How does a small protein grip a surface that offers an exposed strand edge, a patch of helix and a scattering of charges? The strand edge has backbone groups free to hydrogen bond, the helix has greasy atoms to cover, and nearby lysines give up water reluctantly. That is the problem posed by this site on a thermonuclease family protein from Enterobacteriaceae.

The target sequence: MIRIRLVDIDAPEKSQPFGQRAKQKLSELVKDANDVAVSSTGKDRYGRTLAKVYVKKCQPACLAYYVNAEMVKSGLAWAYRYHGKATSPTMEELESRAKQAKTGLWSLPDAVEPWRYRYEHKTQ

The starting design, an 84-residue minibinder: MIVRAVVRGDEEMQEALRKGKDAELKPVDPKVDLEVLSMQQESDGRLIINLYPVEGSEVELRVGNLVYVFTAEPNREVIARRRR

Modelled complex:
Amino acid sequence: MIRIRLVDIDAPEKSQPFGQRAKQKLSELVKDANDVAVSSTGKDRYGRTLAKVYVKKCQPACLAYYVNAEMVKSGLAWAYRYHGKATSPTMEELESRAKQAKTGLWSLPDAVEPWRYRYEHKTQ
Amino acid sequence: MIVRAVVRGDEEMQEALRKGKDAELKPVDPKVDLEVLSMQQESDGRLIINLYPVEGSEVELRVGNLVYVFTAEPNREVIARRRR
């Protein structure tokens, strides 16, 4: 089984608030797809494959979308930041729109970013 | 800036899309970066395409063997112009 990380986004940890909802959303995005394309862009420091994921669904009219972007648009992931800068201006804009609409994670007054959650929960 | 383009093609494009032919997008100017966020076929024959960051740029739309060009303009229905 290949471990895949969606490039340019940062999803809540499994045990974190919205972690299970984010996992559920990802499953919903790929469920019953006519086509799923995975484009590898490298590996992260934990050996996970960094990838862009695209889905096409037809019933019979087709909808195609960028799964990574859908996660941020739905408020179920943050734009990934390296040294404080978003790695994708697209994800940063989608994140800003989700914040303004109070979508998903942004409906919580005290949502904790995944990198903060990981830091606070790595100590034994 | 994310642009929501509303694109209408001719009957030949609409028929190809109904038959499930793939639609592909690329910038006419290869120096322009183009990221396609989504493409939705509407029942009335329009394509709703969300793009980053190409306001005002020409985009090539290929549907099967058919080739069209449109200008990415927000909040306007744009008619794709046939190239082939």

Every structure and every verdict on binding here is computed, not measured.

The binder's third strand runs along the target's, with L37, M39 and Q41 making backbone hydrogen bonds to target Y66, A64 and C62. Binder I2 and Y52 rest on a target helix, while binder D22 and E35 form salt bridges with target K56 and K52. Each trial makes a few swaps in the template, the best design so far. Swaps always name binder residues.

The first trial is E15K+Q40M, which likely loses to the template on predicted binding. Helix residue E15 has no steady contact, while Q40, on the pairing strand, lies against target L63. Methionine might seem a good neighbor for leucine, but the variant finds no reliable docking, so neither swap can be singled out.

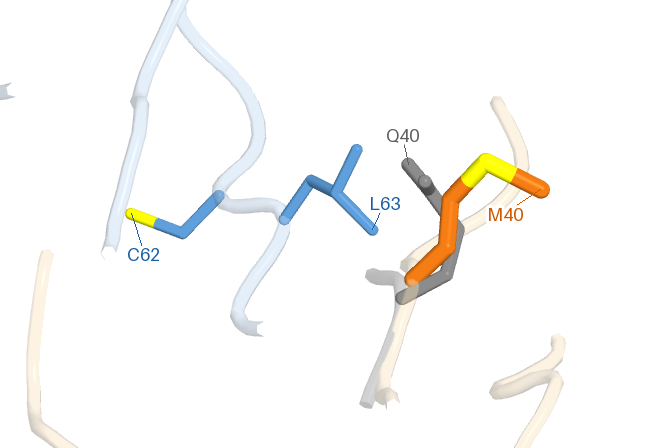
Q40M beside target C62 and L63, with the old side chain gray, the new one orange and target residues blue. In every panel, a dashed line is a polar contact in that particular model; the text follows the consensus of the predictions, so the two can differ.

If V36I+L37Y+Q40A goes ahead, the template is expected to remain by far the better binder. V36 only grazes target Y66, but L37 pairs with its backbone and leans on target T90. Tyrosine may be too bulky there, though Q40 is also shortened and the modelled complex is too uncertain to read.

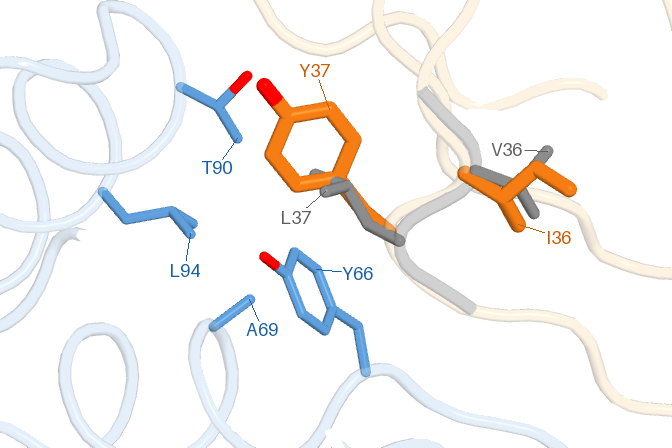
L37Y and V36I overlaid on the template's pose, near target Y66, A69, T90 and L94.

The K21Q+L37F variant's predicted affinity sinks far below the template's, and no convincing complex forms. Loop residue K21 has no regular partner on the target, so suspicion falls on the ring at 37, which may fit poorly between the target's strand and helix.

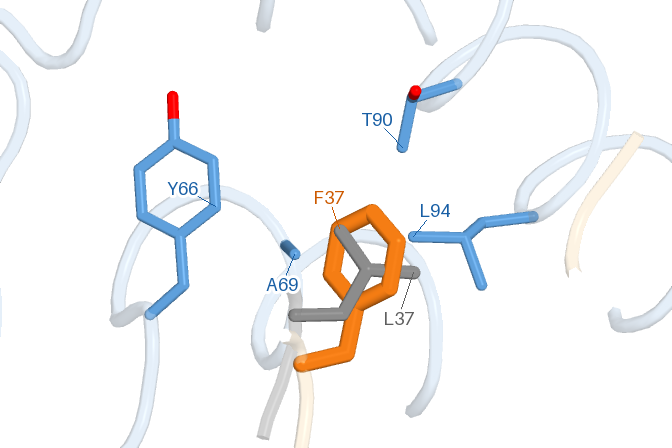
L37F among target Y66, A69, T90 and L94.

Against the template, D22E+Q40E+R76V likely loses heavily on computed binding. D22E keeps the charge that meets target K56 but lengthens its reach, Q40E puts an acid beside greasy target L63, and R76 is a loop residue without steady contacts. Either new glutamate could be costly, but the docking is too unsure to tell.

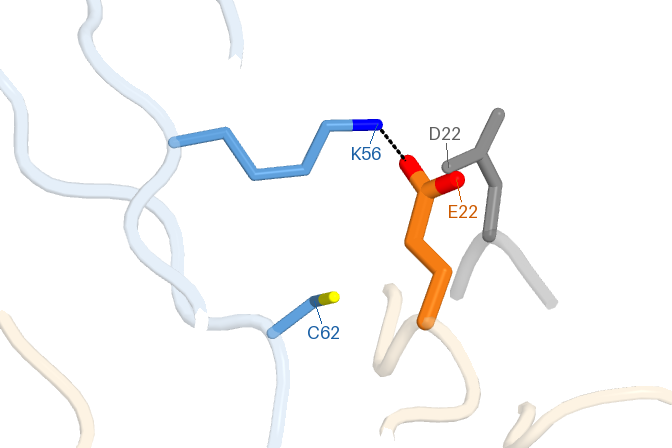
D22E near target K56 and C62.

With M1L+E35K+Y52R, the template is predicted to stay well ahead, and the variant has no dependable pose. M1 merely brushes target E93. E35, however, bridges to target K52 and hydrogen bonds to target T90, so reversing its charge plausibly turns attraction into repulsion. Y52R also removes the ring covering target P89 and T90.

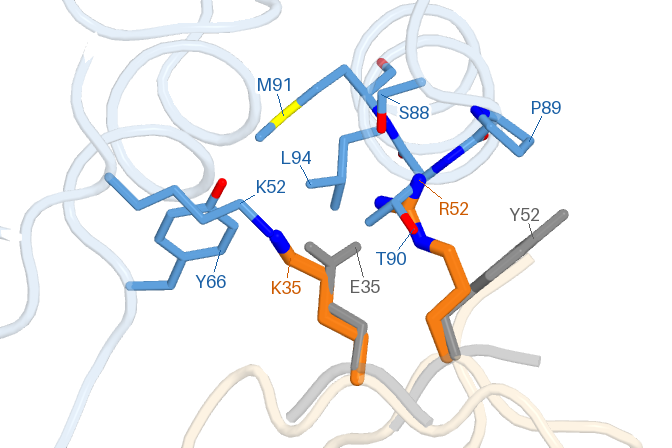
E35K and Y52R overlaid on the template's pose, near target K52, Y66, P89 and T90.

Modelled affinity for M1Y+L37N+M39Y drops far below the template's. Two of these swaps fall on residues that pair with the target's backbone, at Y66 and A64. Asparagine may be too polar to replace leucine against target T90, though no trustworthy structure emerges to show it.

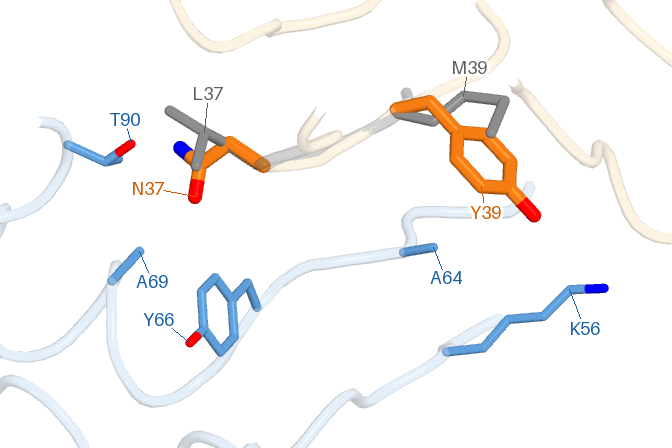
L37N and M39Y overlaid on the template's pose, near target K56, A64, Y66 and T90.

M39V+Y52L is a likely loser on predicted binding, by a wide margin and with no settled docking. Valine usually suits a strand and could still offer its backbone to target A64. Leucine, on the fourth strand, lacks the flat face that Y52 lays on target P89, which may be the greater loss.

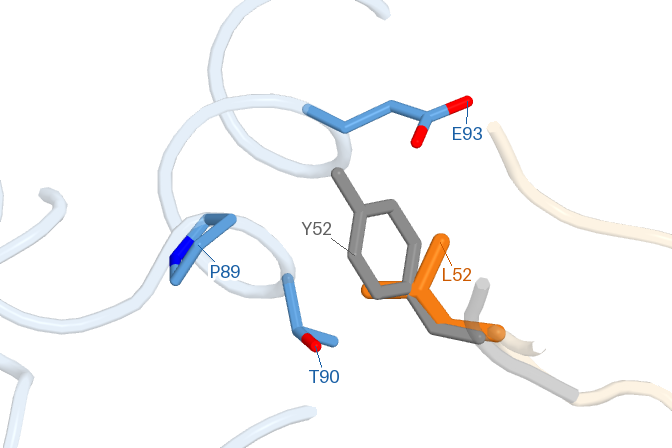
Y52L beside target P89, T90 and E93.

Should D22E+L37A+Q41N go ahead, the template is expected to bind much better. The swaps alter the salt bridge to target K56 and shorten the side chains against target T90 and C62. Alanine could leave a gap at 37, but the variant's placement is too doubtful to confirm one.

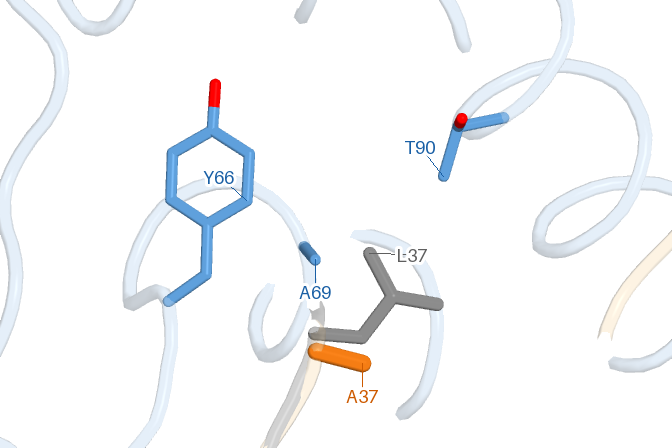
L37A overlaid on the template's pose, near target Y66, A69 and T90.

The S38R+Q41E variant's predicted affinity rises far above the template's. Where S38 touches target Y65, R38 lies against target L63, perhaps using the greasy stem of its side chain. E41 keeps the backbone pairing and packing that glutamine has with target C62. The contacts don't fully explain the gain, especially as R38 sits near the like charge of target K73. Both swaps enter the template.

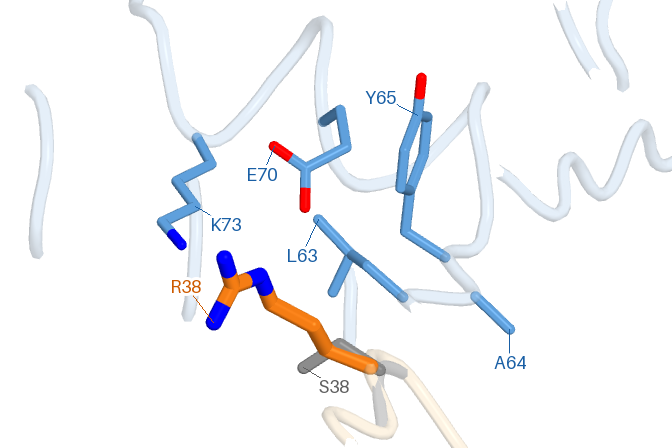
S38R with target L63, Y65, E70 and K73.

Against this new template, I2A+E35A+Y52R likely loses badly on computed binding, yielding no credible complex. I2, in the N-terminal loop, nestles against target E93, L94 and R97, and alanine has little to offer in its place. E35's salt bridge and Y52's ring go too, so the blame cannot be divided.

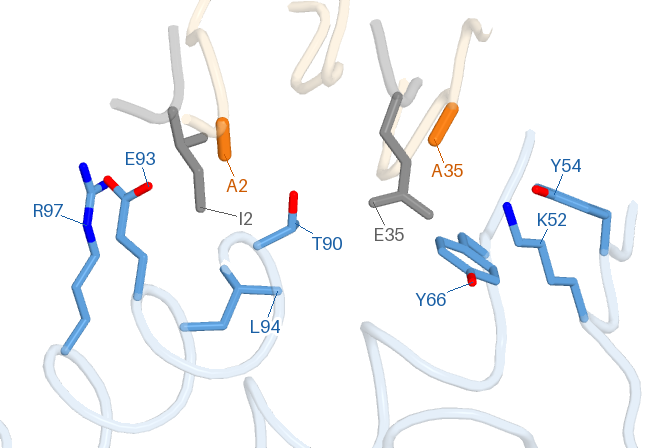
I2A and E35A near target K52, Y66, T90, E93, L94 and R97.

If I2Y+I79V is adopted, the template is predicted to be much the stronger binder. Y2 still touches target R97, but loses isoleucine's packing on target E93 and L94 and its backbone hydrogen bond to E93. Binder E35's hydrogen bond to target T90 also disappears. Position 79 makes no steady contact either way, so the ring at 2 is the likelier cause.

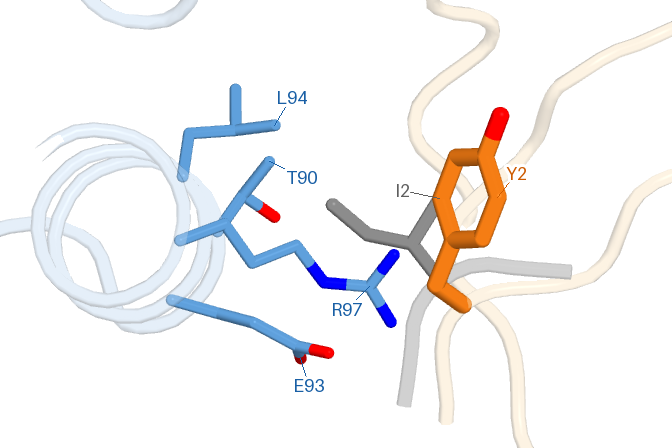
I2Y against target T90, E93, L94 and R97.

Expected affinity for L37V+Q40A falls far short of the template's, and the docking becomes unreliable. Valine is greasy but shorter than leucine, and may not reach target T90 as well. Alanine also gives up the hydrogen bond that Q40 now makes to the backbone of target C62.

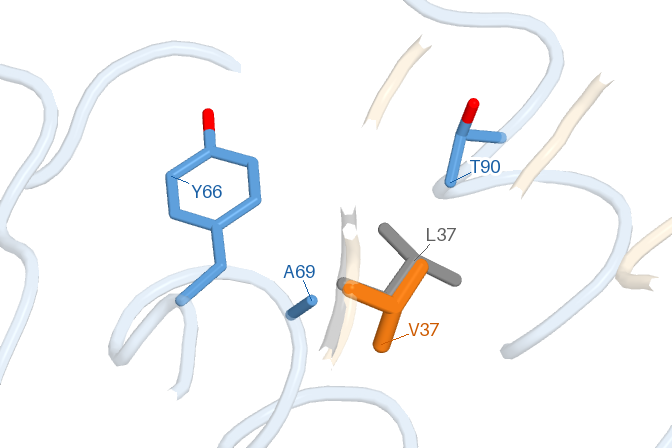
L37V overlaid on the template's pose, near target Y66, A69 and T90.

I2D+L37P+Q40D likely trails the template by a long way on predicted binding. There is no firm pose to inspect, but the chemistry suggests reasons. Proline lacks the backbone NH used in strand pairing, here with target Y66, and the aspartates bring charge beside target E93 and L63.

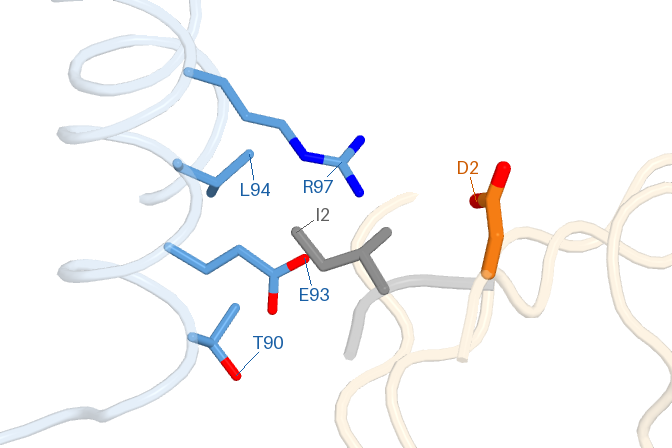
I2D overlaid on the template's pose, near target E93, L94 and R97.

If M39R+Q40A+N50E goes ahead, the template is predicted to be outperformed. N50, on the fourth strand, has no steady contact, whereas E50 forms a salt bridge with target K73, possibly easing the repulsion felt by binder R38. R39 keeps the backbone pairing with target A64, despite nearing the positive charge of target K56. A40 only skims target C62 and L63, so glutamine's contacts are dispensable in this setting. The salt bridge is a plausible but unisolated source of the gain, and all three swaps carry forward.

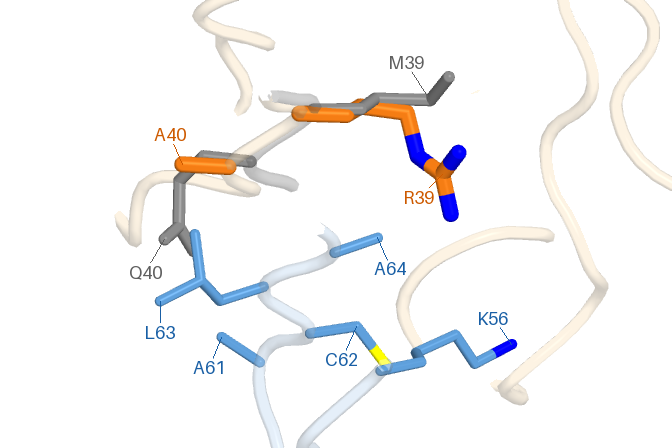
M39R and Q40A along target K56, C62, L63 and A64.

The I2L+R38G+R39M variant's modelled affinity sinks far below the updated template's, with no clear docking. Leucine reshapes the contact with the target helix, and methionine restores the original residue at 39. Glycine removes the packing on target L63 and tends to loosen strands, making it a reasonable suspect.

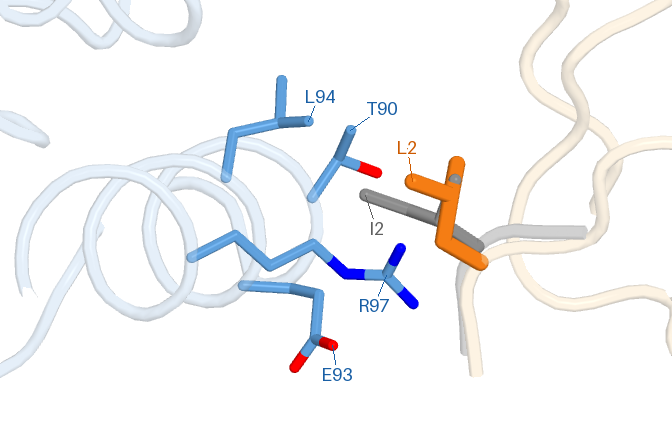
I2L beside target T90, E93, L94 and R97.

Against the template, V6I+K21E+K26R likely ties on predicted binding. These positions, on the first strand, a loop and the second strand, have no steady target contact before or after, which may be why even a charge reversal passes quietly. The template stays.

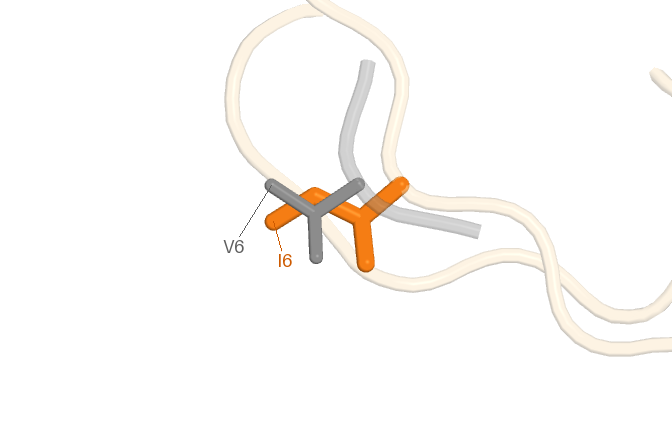
V6I, with no target residue close enough to draw.

With R38L+E41L+R81K, the template is expected to remain far superior. L38 barely reaches target L63, A64 and Y65. L41 rests on target A61 but loses E41's hydrogen bonds to target C62, while loop position 81 stays out of contact. Binder R39 no longer sits near target K56, yet that relief does not rescue the variant. The end of the strand pairing seems to come undone.

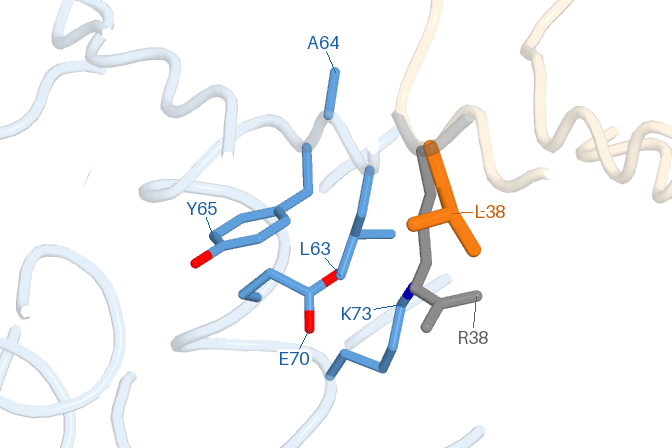
R38L near target L63, A64, Y65 and K73.

The best design overall carries S38R+M39R+Q40A+Q41E+N50E. It is predicted to bind far better than the start, with a confidently modelled interface.

Its sequence: MIVRAVVRGDEEMQEALRKGKDAELKPVDPKVDLEVLRRAEESDGRLIIELYPVEGSEVELRVGNLVYVFTAEPNREVIARRRR

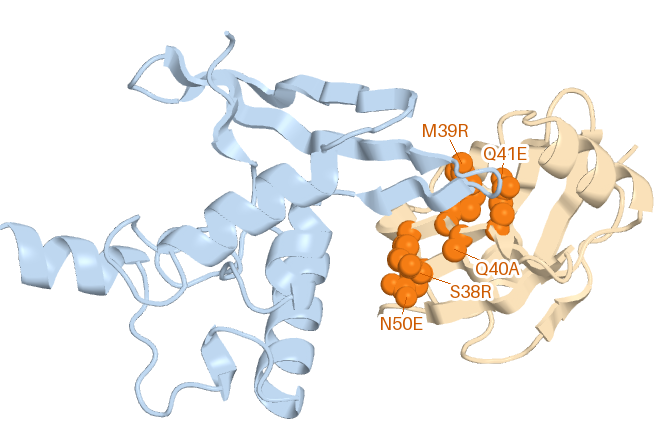
The final complex, with the target pale blue, the binder pale orange and side chains changed from the start as orange spheres.

So what does this target want? The predictions favor a binder strand that pairs with target Y66, A64 and C62 through positions 37, 39 and 41. They favor leucine at 37, where larger, smaller and polar replacements all appear only in losing variants, though never alone. Against the target helix, they favor compact, branched isoleucine at 2 and an aromatic ring at 52. Binder acids at 22, 35 and 50 answer target K56, K52 and K73.

Along the strand, arginine at 38 and glutamate at 41 are favored together, while arginine at 39 and alanine at 40 are accommodated alongside E50. The predictions argue against proline or glycine in that strand, a positive charge at 35, a ring at 2, and trading the charged pair at 38 and 41 for leucines.